A lysine sits in a surface loop of a bacterial alpha/beta hydrolase, offering a partner both a charged tip for hydrogen bonding and a long hydrocarbon stem for packing. Around it lie serine-rich loops and a patch of nonpolar side chains. The binder studied at this site is a nanobody.

Target: MKPINLVCFSHGKESGPWGTKIKHLASIAKRLGFNVMSPDYSSEMNPNERVKMLLAKKPQAINKLVLVGSSMGGYVSLVSSKELNPDGLFVLAPAVFLEGFEIQNPKPTAKIIEIVQGWNDVVVPTENVISYANENKITLHLVDSDHRLTSELKNIGDIFEVFLKNVLKIS

Starting nanobody: QVQLVESGGGLVQAGGSLRLSCAASGITFSLATFAWYRQDPGKQRALVARILSDGYTYYDDSVKGRFTISRDNAKNTVHLQMNSLKPEDTAVYYCNAGGAAGLSEYWGQGTQVTVSS

Predicted starting complex, target first:
Amino acid sequence: MKPINLVCFSHGKESGPWGTKIKHLASIAKRLGFNVMSPDYSSEMNPNERVKMLLAKKPQAINKLVLVGSSMGGYVSLVSSKELNPDGLFVLAPAVFLEGFEIQNPKPTAKIIEIVQGWNDVVVPTENVISYANENKITLHLVDSDHRLTSELKNIGDIFEVFLKNVLKIS
Amino acid sequence: QVQLVESGGGLVQAGGSLRLSCAASGITFSLATFAWYRQDPGKQRALVARILSDGYTYYDDSVKGRFTISRDNAKNTVHLQMNSLKPEDTAVYYCNAGGAAGLSEYWGQGTQVTVSS
Repeated sequence: MKPINLVCFSHGKESGPWGTKIKHLASIAKRLGFNVMSPDYSSEMNPNERVKMLLAKKPQAINKLVLVGSSMGGYVSLVSSKELNPDGLFVLAPAVFLEGFEIQNPKPTAKIIEIVQGWNDVVVPTENVISYANENKITLHLVDSDHRLTSELKNIGDIFEVFLKNVLKIS
Repeated sequence: QVQLVESGGGLVQAGGSLRLSCAASGITFSLATFAWYRQDPGKQRALVARILSDGYTYYDDSVKGRFTISRDNAKNTVHLQMNSLKPEDTAVYYCNAGGAAGLSEYWGQGTQVTVSS
């Protein structure tokens, strides 16, 4: 049975499927009536193979589908959105314009797309994400944090809550 | 220059135990993700276990409950405790490391584990 509303999380390279950021955002999604899932990608470090893993999971919802990804999981969510066509796409410090990734400038498909990026990110250069958001006309939230974003987690949670409420309003 | 040096391999009877060690240098250890892979003759390397920088662990189904991966950030070492060994565990075992978000990947030279019946 498909959930009515679903958030599918894609974790990054540094944490498993239920790290601090995902747990926090999942609690917010659940309060707003979303079911949540977070596939465990830890067997696979190749981002394109992770895209295949997500597509094989075929996350689906009756009403609203949201993809959320962090770092490498941000790349996975952005690339997978072309096939999955979610209503919402929310990515944290996404791996865009990053050396070694096959698709440097993934072109996402979703009705509402938002990015959160830290000013002090030394893993995914902030300029990469600014350029990506500008080129693709995506809403960008710049916060005073590093790559992990954990020092701004409450603020990011508030941003995410508003984002999910907006997704729920799409007719 | 990143270097990974495995040790602790050898010959052991079925049901026995071995502890593999991987000493890492030239990498920021606390930020790196480490794994053990194994390779049978004529086959591709297969993931055995992985430990992420935050301590999250992943195990292949064939070794769950028998093998434990761990990391010692103070000594820059990764370990694989191998219990209840089976002849099917016979392989060359490789230490693997990767950086934070990038795709850099590093391999050790491997250590032979042979499990006799």

Nothing here is measured in the laboratory: all structures and effects on binding are computational predictions. Residues are numbered sequentially along each chain, without an antibody numbering scheme. Each design makes replacements in the parent sequence, the best nanobody up to that point.

## Design 1: position 56

The first design has asparagine in place of Tyr56, a CDR2 residue that lies against target Gly16, Pro17, Asp40 and Ser42 and hydrogen-bonds to Asp40. This is predicted to leave the nanobody binding far less tightly. No reliable complex emerges. Asparagine can donate a hydrogen bond, but presumably lacks the ring's reach and breadth.

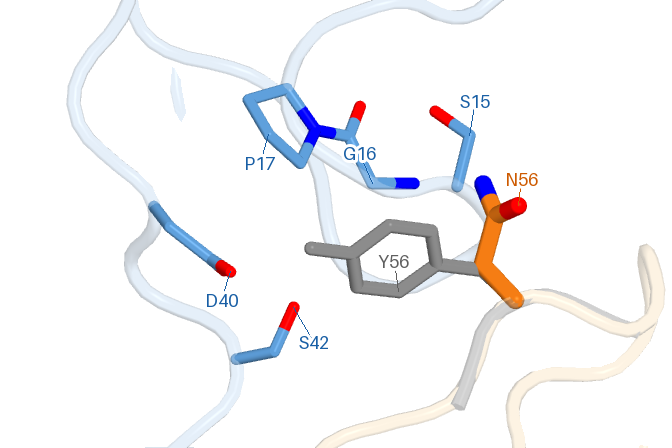
Asparagine (orange) in place of Tyr56 (gray), overlaid on the parent pose, with target Gly16, Pro17, Asp40 and Ser42 (blue). The close-ups each come from a single predicted structure, whose polar contacts are dashed; the description keeps to bonds found in a majority of the models.

## Design 2: CDR2 and CDR3

Isoleucine stands in place of Leu52, leucine of Asp54, asparagine of Gly99 and alanine of Gly102. The old CDR2 pair touches target Ser15, with Leu52 also meeting Glu14, while both CDR3 glycines hydrogen-bond through their backbones to target Lys13. Given these replacements, the variant is expected to bind far more weakly than its parent. Its placement is uncertain, and no single replacement can be blamed.

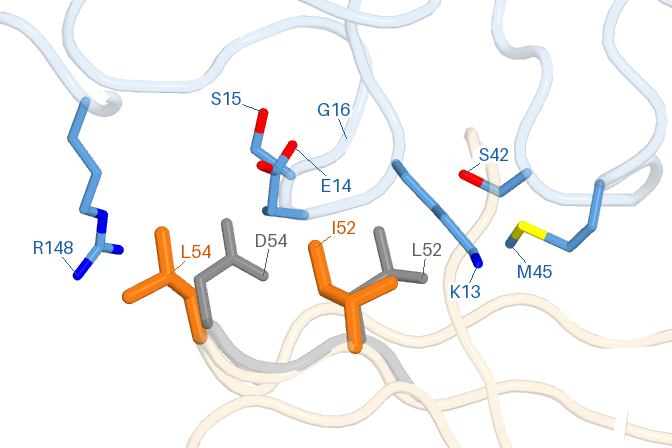
Isoleucine in place of Leu52 and leucine in place of Asp54, overlaid on the parent pose near target Glu14 and Ser15.

## Design 3: position 103

Glycine in place of Leu103 removes a CDR3 side chain that rests on target Pro47, Gly100 and Phe101. Think of this as a large downgrade to predicted binding. The model finds no convincing pose, perhaps because glycine both gives up nonpolar contact and loosens the loop.

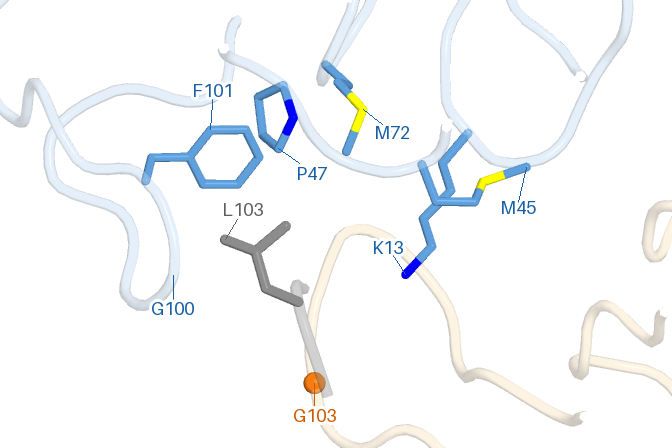
Glycine in place of Leu103, near target Pro47, Gly100 and Phe101.

## Design 4: position 56

Threonine in place of Tyr56 exchanges the ring over target Gly16 and Pro17, and its bond to Asp40, for a short, branched alcohol. Predicted binding becomes much weaker, and the complex cannot be modelled with confidence. As with asparagine, a small polar group seems a poor substitute for an aromatic face.

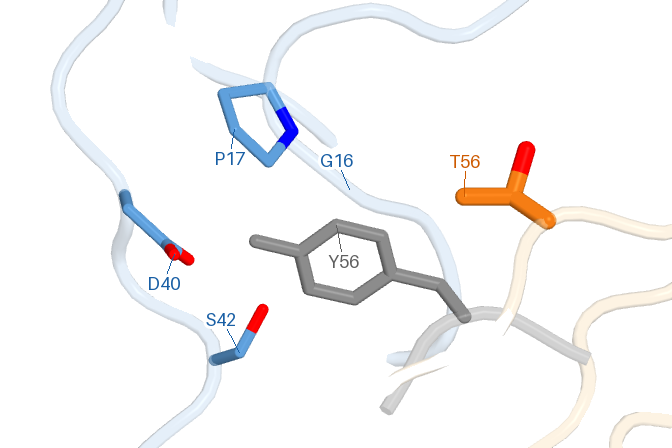
Threonine in place of Tyr56, near target Gly16, Pro17, Asp40 and Ser42.

## Design 5: position 54

Lysine in place of Asp54 reverses the charge of a residue touching target Ser15. The variant is expected to fall far short of its parent in binding. No dependable pose remains to explain why, though the longer side chain may fit badly or be repelled by nearby target Arg148.

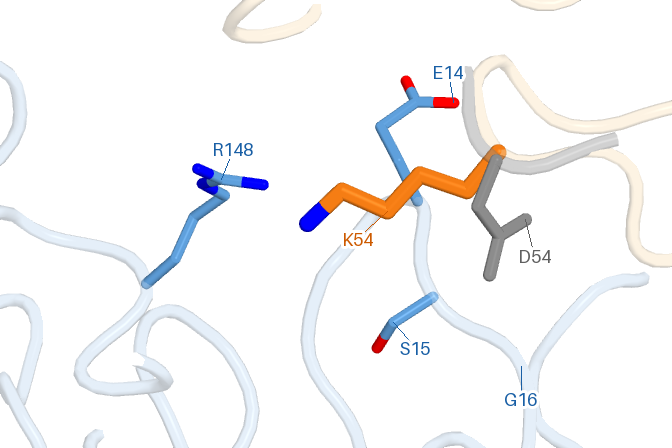
Lysine in place of Asp54, near target Ser15 and Arg148.

## Design 6: position 58

Tryptophan in place of Tyr58 enlarges a CDR2 ring lying on target Ser42 and Ser43. This counts as an upgrade to predicted binding, and the design becomes the parent sequence. Tryptophan touches the same serines, so the gain may come from covering them more fully.

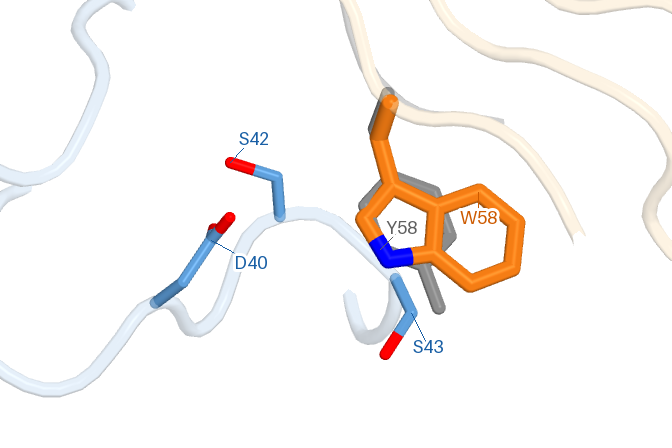
Tryptophan in place of Tyr58, beside target Ser42 and Ser43.

## Design 7: position 53

The next replacement is tyrosine in place of Ser53, which hydrogen-bonds to the backbone of target Glu14. As modelled, it leaves the nanobody binding far less tightly. No credible pose results, suggesting that a ring is too bulky so close to the target's main chain.

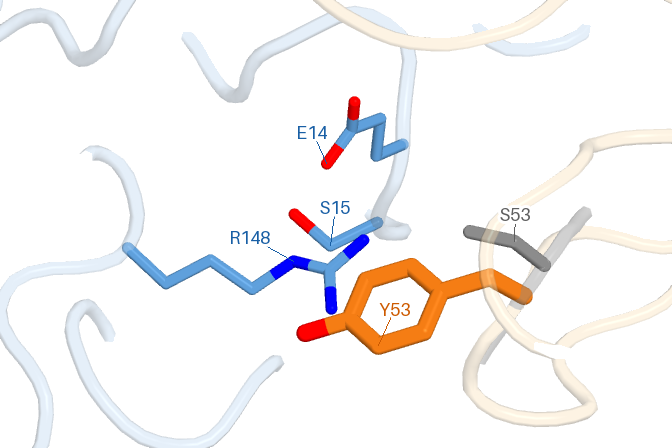
Tyrosine in place of Ser53, near target Glu14 and Ser15.

## Design 8: CDR2 and CDR3

This design has lysine in place of Arg50, tyrosine of Ser53, glutamate of Tyr56 and aspartate of Gly98. Arg50 hydrogen-bonds to the backbone of target Ser42 and Ser43 and leans on Met45. Ser53 and Tyr56 bond to target Glu14 and Asp40, respectively, and Gly98 grazes Lys13. Binding is expected to fall far below the parent's, with no trustworthy pose. Tyr53 alone may account for this, although glutamate facing target Asp40 could add repulsion.

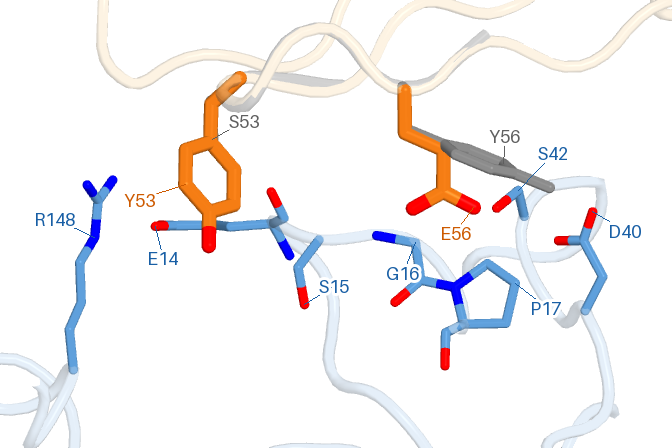
Glutamate in place of Tyr56 and tyrosine in place of Ser53, overlaid on the parent pose near target Glu14, Pro17 and Asp40.

## Design 9: CDR2 and CDR3

Alanine goes in place of Ser53, glutamine of Gly98, proline of Ala100 and phenylalanine of Gly102. Ser53 bonds to target Glu14, which Ala100 brushes, while Gly98 grazes target Lys13 and the Gly102 backbone bonds to it. Think of the set as a predicted upgrade; all four are carried forward.

Phe102 now nestles among target Lys13, Met72, Leu98, Phe101 and Val123. Gln98 meets target Lys13 and Met45, Ala53 rests on Glu14, and Pro100 makes only light contact. The nanobody's Ala101 takes up a backbone bond to Lys13, and its Leu103 shifts from target Pro47 and Phe101 toward Glu99. Burial of the new ring is a plausible reason for the gain, but no replacement is isolated.

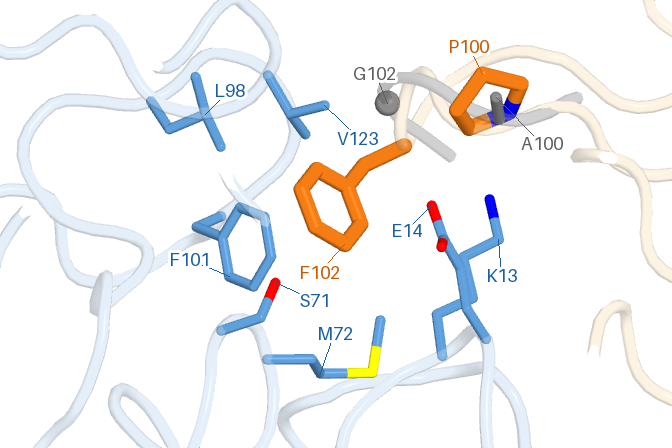
Phenylalanine in place of Gly102 and proline in place of Ala100, with target Lys13, Met72, Leu98, Phe101 and Val123.

## Design 10: position 52

Phenylalanine in place of Leu52 enlarges a side chain now touching target Glu14, Ser15 and Ser42. The nanobody is predicted to bind about as tightly as before, so leucine stays. The ring adds contact with target Lys13, but Arg50 and Asp54 lose hydrogen bonds to the target backbone, which may cancel the benefit.

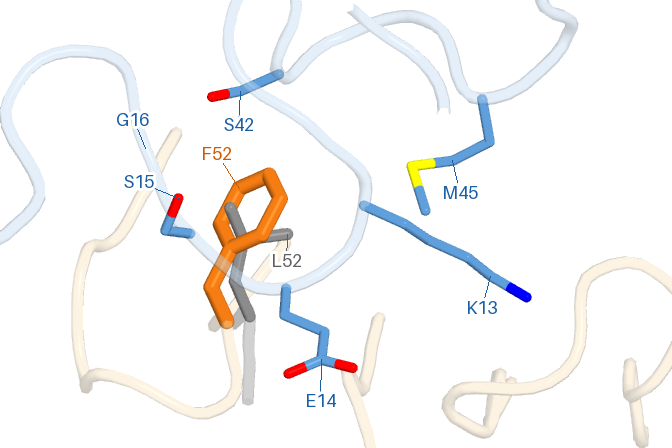
Phenylalanine in place of Leu52, with target Lys13, Glu14, Ser15 and Ser42.

## Design 11: position 56

Here tryptophan stands in place of Tyr56, the ring spanning target Gly16, Pro17, Asp40 and Ser42. The variant is expected to surpass its parent in binding and becomes the new parent sequence. Trp56 gives up Ser42 but keeps the other contacts, including a hydrogen bond to Asp40. In CDR1, Thr33 gains a bond to the target's Lys13 backbone. Indole seems to supply what asparagine and threonine lack: a broad face together with a donor.

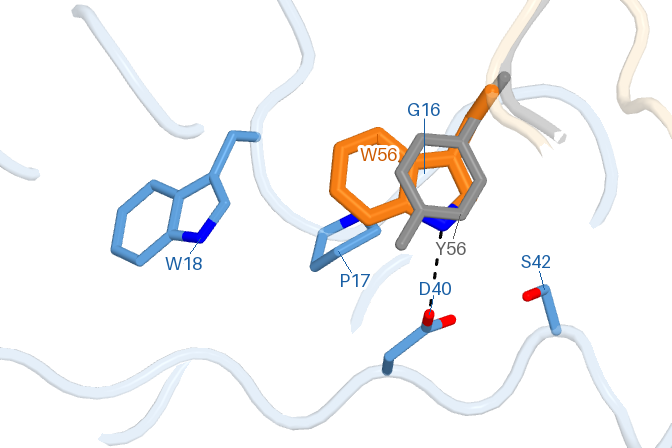
Tryptophan in place of Tyr56, with target Gly16, Pro17 and Asp40.

## Design 12: all three CDRs

Alanine is put in place of Leu31, valine of Arg50, and asparagine of both Phe102 and Leu103. Leu31 only skims target Glu14, Arg50 bonds to the Ser42 and Ser43 backbone, Phe102 occupies the nonpolar patch, and Leu103 lies on target Glu99 and Gly100. Together these amount to a large predicted downgrade, without a reliable pose. Lost hydrogen bonds and lost nonpolar packing could both contribute.

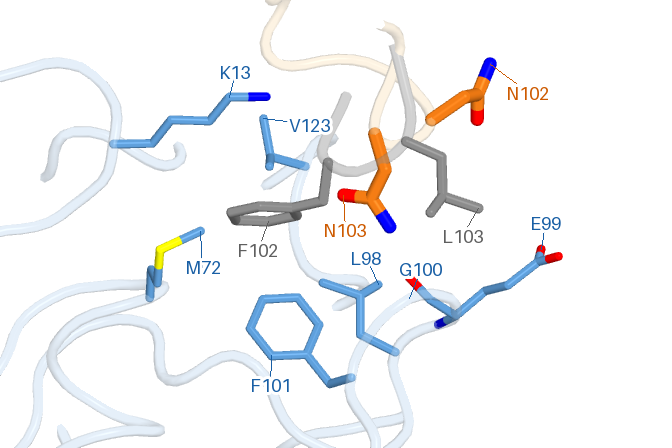
Asparagine in place of Phe102 and Leu103, overlaid on the parent pose near target Met72, Leu98, Gly100 and Phe101.

## Design 13: four reversions

Tyrosine returns in place of Trp56 and Trp58, alanine of Pro100 and glycine of Phe102. The tryptophans cover target Pro17 and Ser43, respectively, Pro100 brushes Val123, and Phe102 sits in the nonpolar patch. The nanobody is predicted to bind less tightly. Both tyrosines touch target Ser42 and Gly102 bonds to Lys13 again, but the ring against Met72 and Leu98 is gone. The result fits a preference for larger aromatic surfaces, without apportioning the loss.

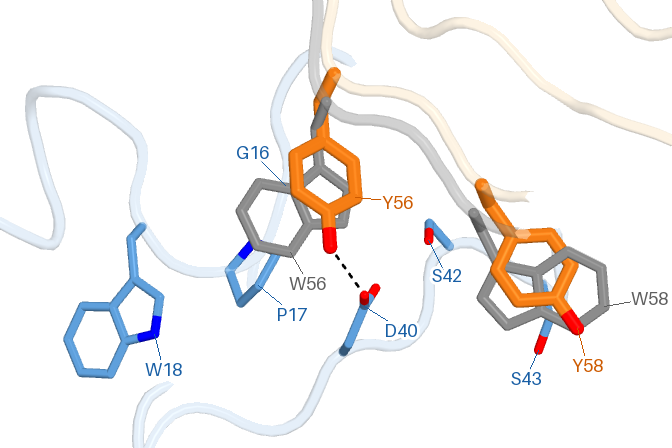
Tyrosine in place of Trp56 and Trp58, with target Pro17, Asp40, Ser42 and Ser43.

## Design 14: position 54

Tyrosine is tried in place of Asp54, which now touches target Ser15 and hydrogen-bonds to the backbone at Glu14 and Gly16. The variant is expected to bind far more weakly than its parent, and its pose is unresolved. Taken with lysine, this suggests that the position needs aspartate's compactness, its charge or both.

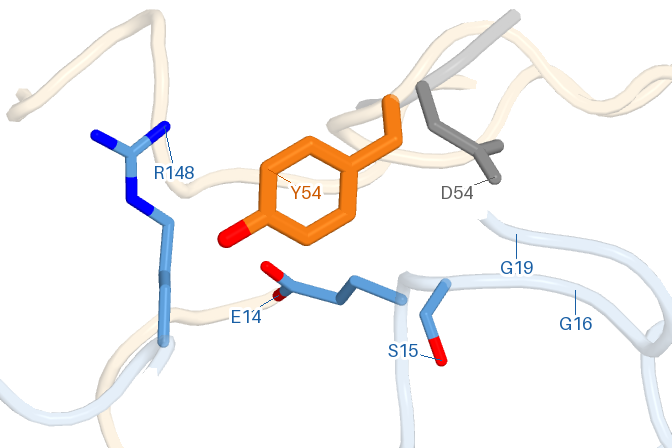
Tyrosine in place of Asp54, near target Glu14, Ser15 and Gly16.

## Design 15: position 102

Tyrosine in place of Phe102 adds a hydroxyl to the ring among target Lys13, Met72, Leu98, Phe101 and Val123. Think of it as roughly neutral for predicted binding; phenylalanine stays. Tyrosine keeps those contacts and hydrogen-bonds to target Ser71 and the Met72 backbone, perhaps only repaying the cost of taking its hydroxyl out of water.

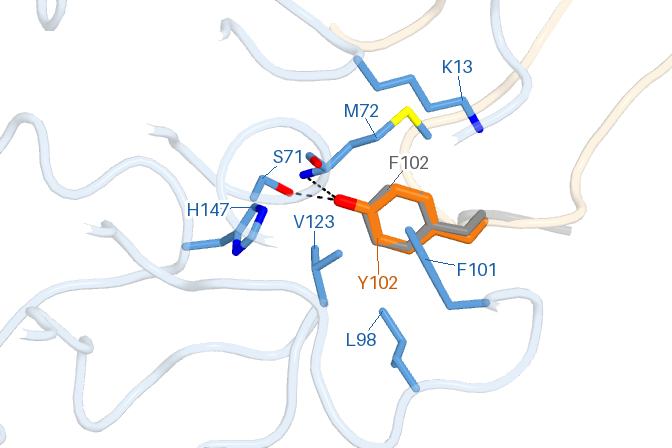
Tyrosine in place of Phe102, with target Ser71, Met72, Leu98 and Phe101.

## What the target favors

Design 11 is the best overall, carrying Ala53, Trp56, Trp58, Gln98, Pro100 and Phe102. It has a confidently modelled interface and is predicted to bind far better than the starting nanobody.

Final nanobody: QVQLVESGGGLVQAGGSLRLSCAASGITFSLATFAWYRQDPGKQRALVARILADGWTWYDDSVKGRFTISRDNAKNTVHLQMNSLKPEDTAVYYCNAQGPAFLSEYWGQGTQVTVSS

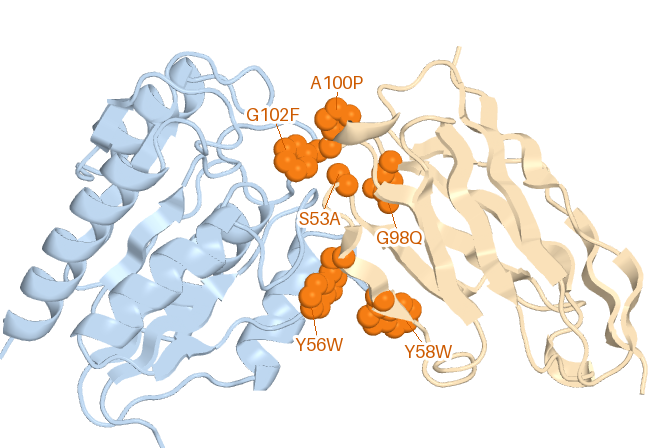
The final complex, with the target pale blue, the nanobody pale orange and side chains that differ from the start as orange spheres.

The predictions favor aromatic residues at the nanobody's main packing positions. Tryptophan at 56 covers target Gly16 and Pro17 while bonding to Asp40, and tryptophan at 58 covers Ser43. Phenylalanine or tyrosine suits 102, against the target's nonpolar patch, though its benefit is seen only alongside other replacements.

Around these rings, the models favor keeping a small residue at 53, aspartate at 54, leucine at 103 and leucine or phenylalanine at 52. Arg50 and the CDR3 backbone supply hydrogen bonds to the target's serine loop and Lys13, respectively, but are not tested alone. The choices to avoid are small polar residues at 56, bulk at 53 or 54, and glycine at 103.